# Fitting a minibinder to the small subunit of nitrite reductase

A protein surface that mixes oily side chains, charged groups and exposed backbone poses a chemical problem: a binder has to cover the nonpolar parts without stranding polar groups away from water. The small subunit of NAD(P)H nitrite reductase from Actinomycetes presented such a surface to a 94-residue minibinder.

Target sequence: MTIQDAPAVTLQIELSGAWLPVCEITRLTPGRGMAALLPDGRQAAVFLDRAGTPYAIDNRDPFTGAQVLSRGLLGSADGRPFVASPLLKQRFDLATGRCLDDDEVSVGVYPVRRA

Starting binder: QNESGYDIMEKEQVIKFLKEIEDAKKVVKDSPIALEMLNQMEAILKESLNKGKKVIISEKDMDKLITLAYELHKEVPGVLSGRKNKYSYDFYIQ

This is the structural model for those sequences.
Amino acid sequence: MTIQDAPAVTLQIELSGAWLPVCEITRLTPGRGMAALLPDGRQAAVFLDRAGTPYAIDNRDPFTGAQVLSRGLLGSADGRPFVASPLLKQRFDLATGRCLDDDEVSVGVYPVRRA
Amino acid sequence: QNESGYDIMEKEQVIKFLKEIEDAKKVVKDSPIALEMLNQMEAILKESLNKGKKVIISEKDMDKLITLAYELHKEVPGVLSGRKNKYSYDFYIQ
């Protein structure tokens, strides 16, 4: 028997060449997003998919202008995870930021890692 | 400060959102529950319109819009997507 010995795992996102701590991974539930305020005033939406893979995208929904993508519904299409805006339901591929419902629209994607 | 983007929307985007709501009402005319939800969403957005290019929506009103959009989706899946059927969304993850 041993006391739990696992260090806290922090999700970090890369912004302008620097890795920034966002939250402990235990604060995220697969399927639920979290908004993180970045030093430059933007918001990132951070998610875990069913496999525990983290993603970070802009929190701003480009169809409404609202910072709401972290509150969206997660799903997958052909094995590719997406978030659907909670307002108008346009879907954004979590890996690429491309809108699955309008190929002229995308959101920013942030590199993300466990540390 | 407005660090949260859901407090400020562009007027053009609000008008487009209202158009989506108007179109959705035509689809759900046989559902009084769905119509009432759409009417409430419309009222919030119309009250928020002002002169100029930006519409300010309070955090409380944004929360209500999001709640109504979720409840509407449960009642009539996909009605606000406008361009996609309901089953193109797998809203359950794990």

All structures and outcomes were computed rather than measured, and reflect how a structure prediction model rated each interface. Each variant was made from the best design so far, called the parent, and compared with it. Residues belong to the binder unless identified as the target's.

## 1. Ile8 to Thr, Leu65 to Phe, Gln94 to Pro

These changes were a predicted loss for binding. Ile8 had only grazed target Gly65, Leu65 had grazed target Leu87, and Gln94 had no consistent partner. The variant could not be placed reliably on the target, which such faint contacts did not explain.

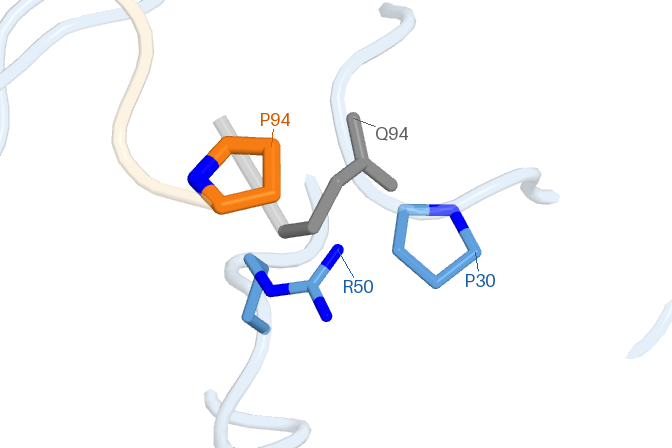
Gln94 to Pro, with the old side chain gray, the new one orange, and target Pro30 and Arg50 blue. Dashes in these pictures mark polar contacts in a single prediction; only those that persist from model to model count as bonds in the text.

## 2. Ser4 to Leu, Gly5 to Asn, Gln13 to Ile

This variant's modelled interaction lost strength against the parent. Ser4 and Gly5 had made no lasting contact, but Gln13, in helix 1, had hydrogen-bonded to the backbone of target Pro62. Isoleucine's side chain cannot do that, a possible reason why no dependable binding mode emerged.

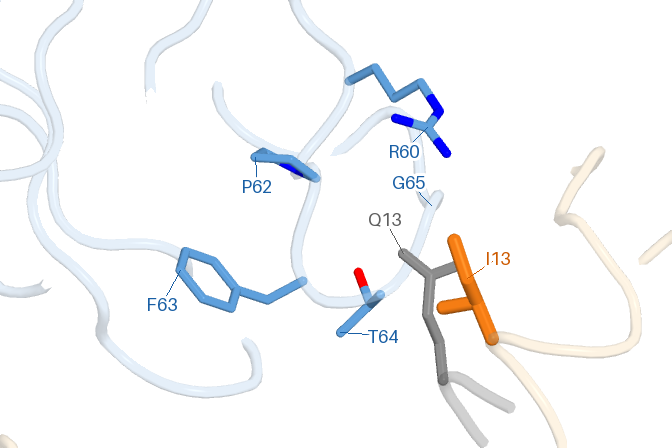
Gln13 to Ile, beside target Pro62, Phe63 and Thr64.

## 3. Glu10 to Ile, Ala69 to Tyr

With these changes in place, predicted binding fell sharply. Glu10 had only brushed target Thr64, whereas Ala69, in helix 3, had rested against target Leu87. A tyrosine ring may have been too bulky there, though the new arrangement was too uncertain to tell.

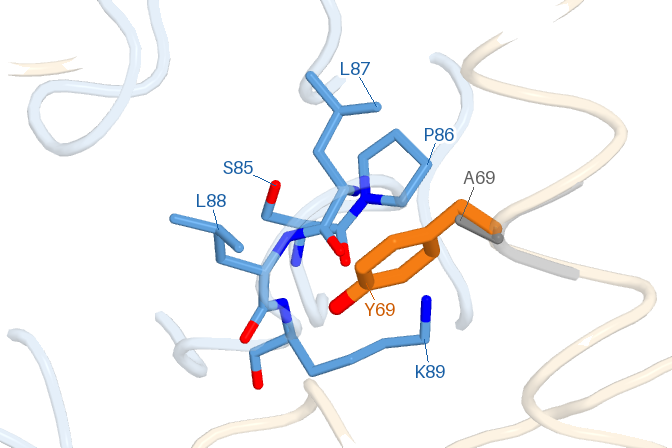
Ala69 to Tyr, overlaid on the parent's pose, with target Pro86, Leu87 and Lys89.

## 4. Phe17 to Trp, Asp63 to Asn, Ile93 to Val

This set was a computed loss for binding and left the binder's placement unclear. Phe17 had nestled against target Thr64, Leu87 and Leu88, Asp63 had formed a salt bridge with target Arg71, and Ile93 had been marginal. Either the larger ring or the missing charge could have been responsible.

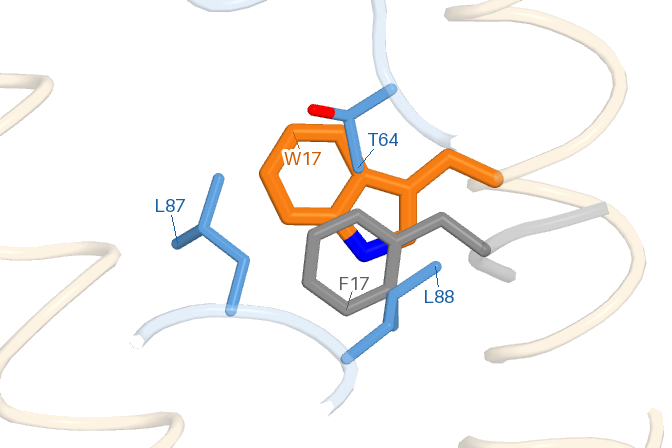
Phe17 to Trp, among target Thr64, Leu87 and Leu88.

## 5. Ala69 to Ser, Tyr70 to His

The predicted interaction gained strength over the parent. Ser69 kept alanine's contact with target Leu87 and added hydrogen bonds to the target's Lys89 and the backbone of its Pro86 and Leu87. A hydroxyl adds little bulk, which probably suited this close approach. His70 still lay against target Leu73 and Pro86, but traded a hydrogen bond with target Arg71's backbone for one with target Lys89. Either change could have helped, and both were carried forward.

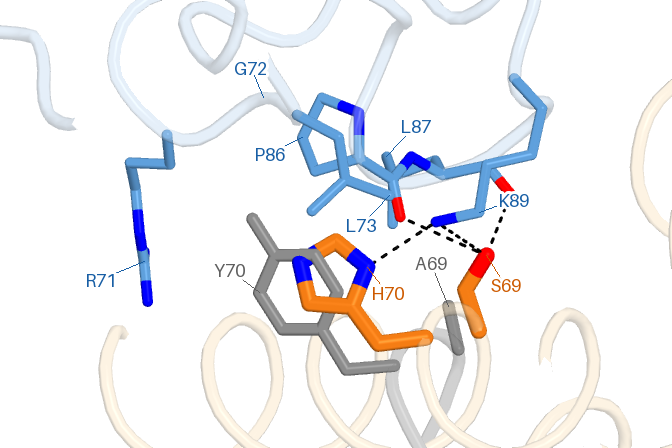
Ala69 to Ser and Tyr70 to His, with target Leu73, Pro86, Leu87 and Lys89.

## 6. Ile8 to Ala, Ser69 to Met

With this pair in place, modelled binding fell steeply, and no trustworthy complex emerged. Ile8 had been peripheral. The likelier cause was methionine, which needs more room than Ser69 and lacks its hydrogen-bonding hydroxyl.

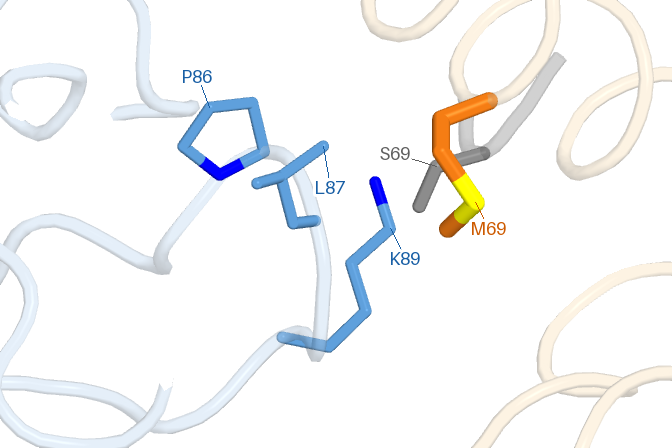
Ser69 to Met, facing target Pro86, Leu87 and Lys89.

## 7. Ile66 to Met, Ser69 to Gln, Gln94 to Asn

The combination was a large predicted loss for binding. Met66 gained target Val68 but left target Leu87, and Asn94 bonded to target Gly31's backbone. Of serine's hydrogen bonds, Gln69 kept only that to target Leu87. Nearby His70 and His73 also lost contacts, suggesting that even a polar side chain could be too long at position 69.

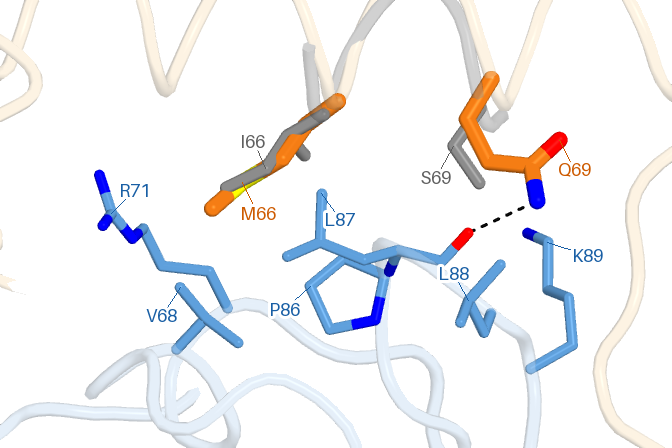
Ile66 to Met and Ser69 to Gln, with target Val68, Pro86 and Leu87.

## 8. Ser69 to Pro, His70 to Tyr, Tyr89 to Phe

The computed interaction lost much of the parent's strength, and its geometry was unresolved. Ser69 and His70 had both hydrogen-bonded to target Lys89, while Tyr89 had made only glancing contact. Proline was the main suspect, since it removed serine's hydroxyl and tends to disrupt helices.

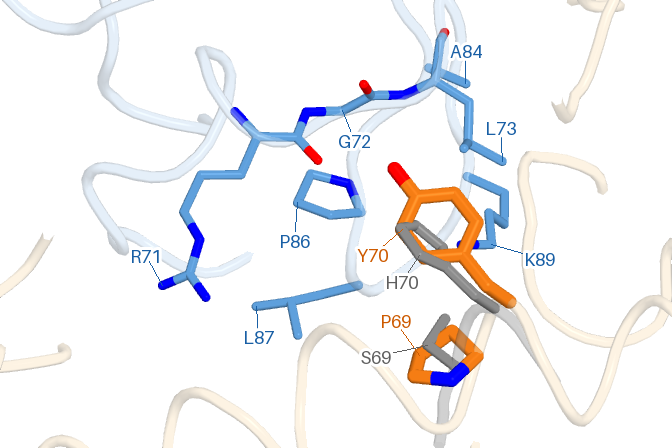
Ser69 to Pro and His70 to Tyr, overlaid on the parent's pose, near target Leu73, Pro86 and Lys89.

## 9. Met9 to Ile, Ile66 to Glu, His73 to Asn, Arg83 to Tyr

With these in place, predicted binding fell heavily, leaving no reliable pose. Met9 had touched target Thr64 and Ala66, and His73 target Lys89. Glu66 put a charge where isoleucine had covered the target's nonpolar Pro86 and Leu87, and Tyr83 could not keep arginine's salt bridge to target Asp101. Both were plausible costs.

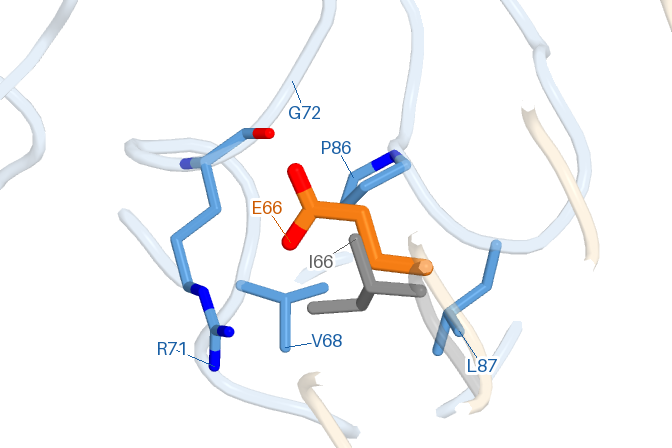
Ile66 to Glu, overlaid on the parent's pose, with target Arg71, Pro86 and Leu87.

## 10. Asp7 to Ser, Ile66 to Val, Tyr92 to Asn

These changes were predicted to be roughly binding-neutral. Ser7 found no regular partner, and the shorter Val66 touched only target Pro86. Asn92 met target Leu73 but gave up Tyr92's broader packing and backbone bond with target Leu74. The binder shifted, and new contacts from Asn85 and Tyr87 may have compensated. The parent was kept.

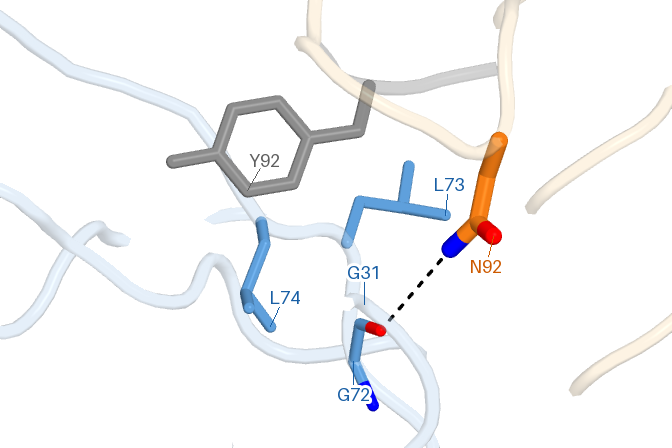
Tyr92 to Asn, with the parent overlaid on the new pose, beside target Leu73 and Leu74.

## 11. Phe17 to His, Arg83 to Lys

The modelled interaction lost a great deal of strength, and the binder's position became uncertain. Polar histidine probably suited target Leu87 and Leu88 less well than phenylalanine had. Lysine kept arginine's charge, but might not have reached target Asp101 as well.

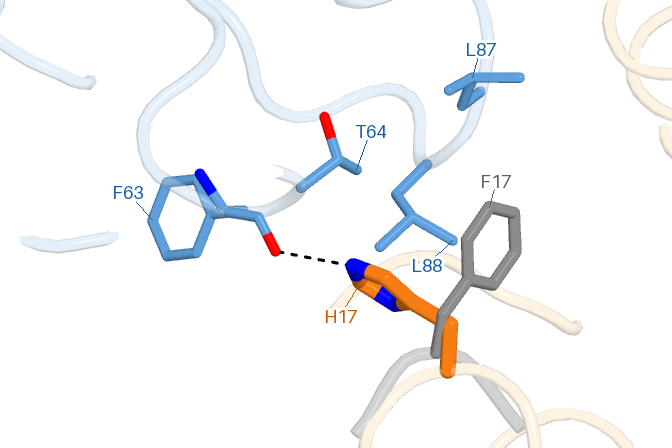
Phe17 to His, against target Thr64, Leu87 and Leu88.

## 12. Glu3 to Phe, Asp7 to Gln, Phe91 to Tyr

With these changes in place, predicted binding rose sharply. Glu3 had lacked a stable contact, whereas Phe3 covered a largely nonpolar patch of target Ala35, Ala36, Leu37 and Gln43. Gln7 hydrogen-bonded to the backbone of target Gln67, a residue the shorter aspartate had only skimmed. Tyr91 retained target Phe82 but lost target Leu73 and Ala84. The new contacts near the N-terminus may have driven the gain, though no change was isolated. This variant became the parent.

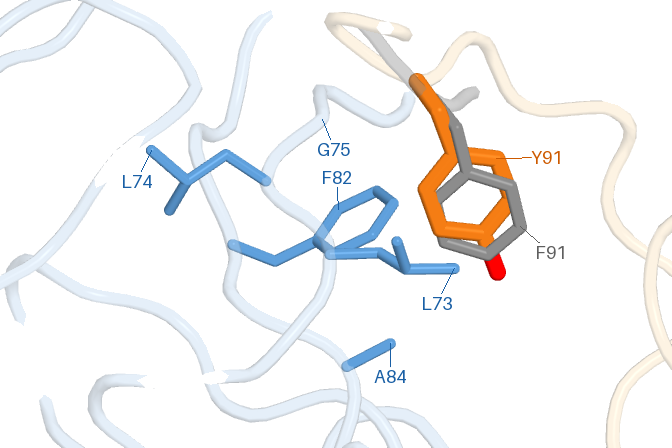
Phe91 to Tyr, near target Leu73, Phe82 and Ala84.

## 13. Lys16 to Tyr, Glu59 to Gln

The pair was a computed gain for binding. Lys16 had held no steady partner, but Tyr16 lay against target Phe63 and Leu88 and hydrogen-bonded to target Gln90, a mixed setting suited to a ring with a polar tip. That apparently outweighed losing Glu59's salt bridge to target Arg71. Both changes were kept.

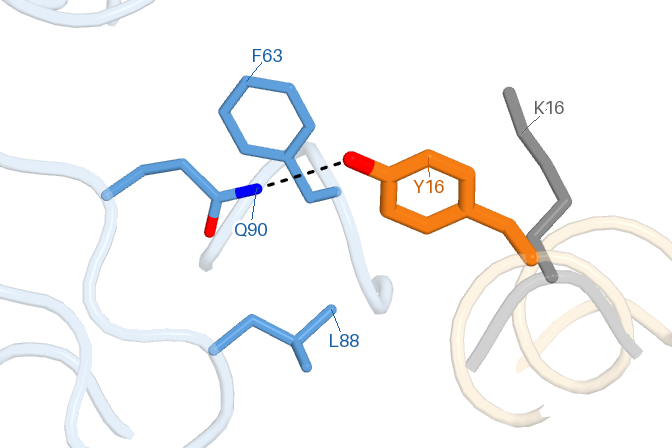
Lys16 to Tyr, with target Phe63, Leu88 and Gln90.

## 14. Gln13 to Phe, His70 to Arg

This variant's predicted interaction lost strength against the parent. Phe13 touched target Phe63 and Thr64 but lacked glutamine's bond to target Pro62. Arg70 made only light contact, giving up histidine's packing and its bond to target Lys89. Either loss could have mattered.

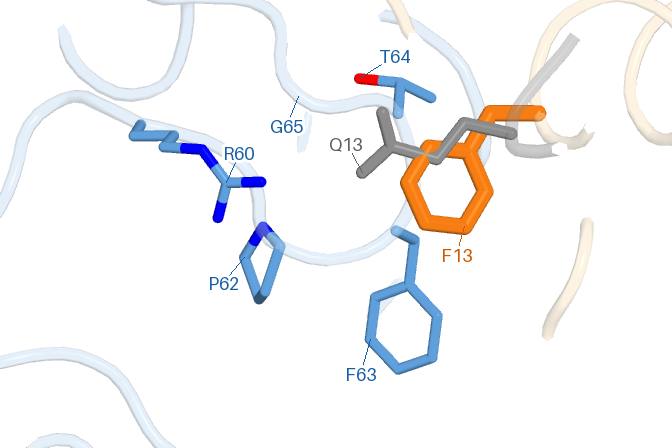
Gln13 to Phe, alongside target Pro62, Phe63 and Thr64.

## 15. His73 to Trp, Ile93 to Trp

With both tryptophans in place, modelled binding stayed about level. Trp73 kept histidine's partners, target Leu73 and Lys89. Ile93 had touched target Gly31, whereas Trp93 spread across target Asp49, Arg50, Leu74, Gly75 and Pro81. His70 meanwhile lost packing and a hydrogen bond, perhaps cancelling any benefit. The parent remained.

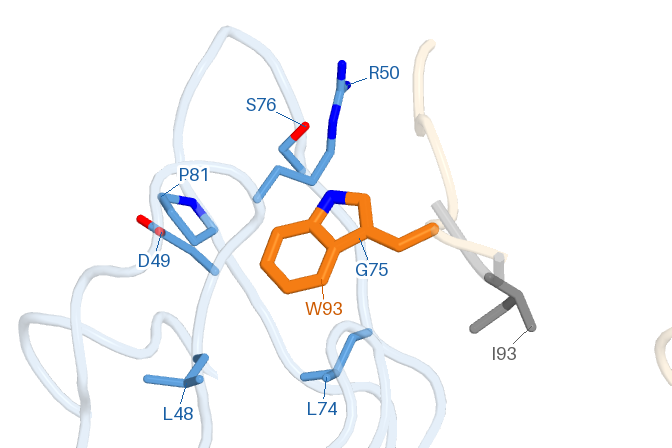
Ile93 to Trp, with target Arg50, Leu74 and Pro81.

## 16. Phe3 to Val, Met9 to Ile, Gln13 to Asn, Ile66 to Met

The set was about binding-neutral in the prediction and was not kept. Val3 lost phenylalanine's patch, Ile9 moved from target Thr64 to target Gly65 and Ala66, and Met66 retained isoleucine's partners. Asn13 preserved the bond to target Pro62 and added others to target Arg60 and Phe63. Either these offset the missing ring, or Phe3 mattered less than its contacts implied.

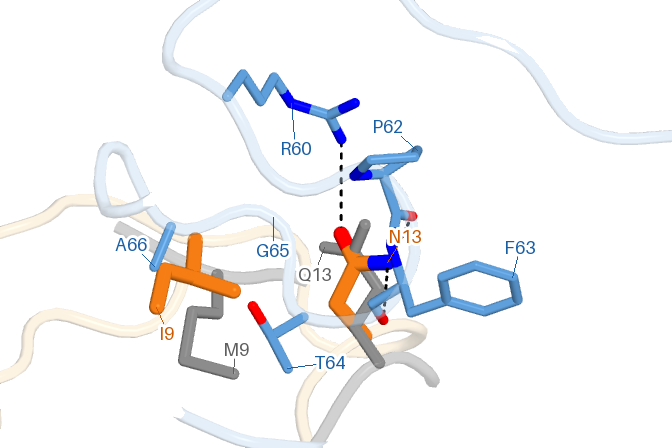
Gln13 to Asn and Met9 to Ile, with target Arg60, Pro62 and Ala66.

## 17. Met9 to Leu, Gln13 to Lys, Glu20 to Lys, Ser81 to Asn

The computed interaction gained strength over the parent. Leu9 settled on target Gly65 and Ala66. Lys13 kept the bond to target Pro62 despite the nearby positive charge of target Arg60, and Lys20 touched target Leu88 as glutamate had. Asn81 exchanged serine's hydrogen bonds with target Leu88 and Gln90 for one with target Asp101, and lay against target Lys89 and Gln90. Its longer reach may have helped, but the contacts singled out no cause. All four changes were kept.

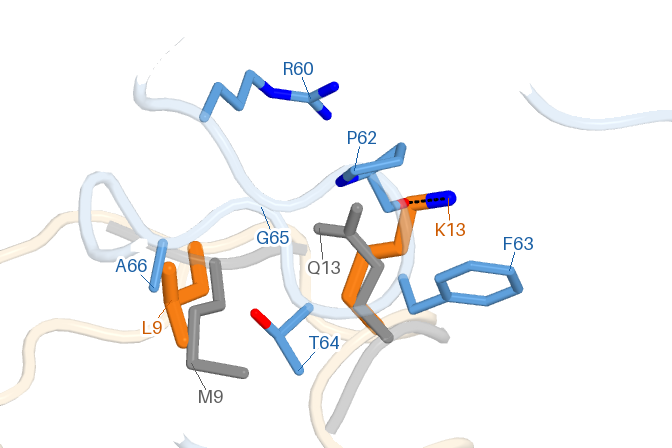
Gln13 to Lys and Met9 to Leu, with target Arg60, Pro62, Gly65 and Ala66.

## What this target wants from a binder

Variant 17 was the best design overall, with predicted binding far above the start.

Final binder: QNFSGYQILEKEKVIYFLKKIEDAKKVVKDSPIALEMLNQMEAILKESLNKGKKVIISQKDMDKLITLSHELHKEVPGVLNGRKNKYSYDYYIQ

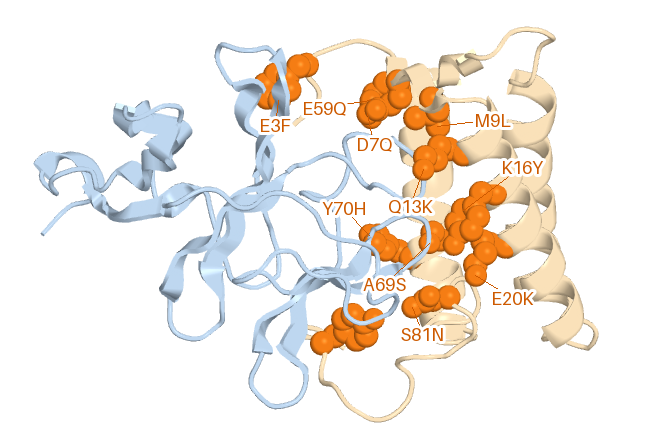
The final complex, with the target pale blue, the binder pale orange, and side chains changed from the start as orange spheres.

Changes always came in groups, so each preference is an inference. The predictions favored nonpolar cover for the target's Pro86 to Leu88 loop, supplied by Tyr16, Phe17, Met62 and Ile66, with valine or methionine tolerated at 66. Around it they favored hydrogen bonds: a small hydroxyl at 69, histidine at 70, glutamine at 7, asparagine at 81, and a donor at 13 for target Pro62. Asp63 paired with target Arg71, while Phe3, Tyr91 and Tyr92 laid rings on the target's strands.

The predictions disfavored variants with bulk or proline at 69, a nonpolar side chain at 13, tryptophan or histidine at 17, glutamate at 66, or a replacement for Arg83. Added contacts brought no predicted gain in several variants that also gave up existing ones.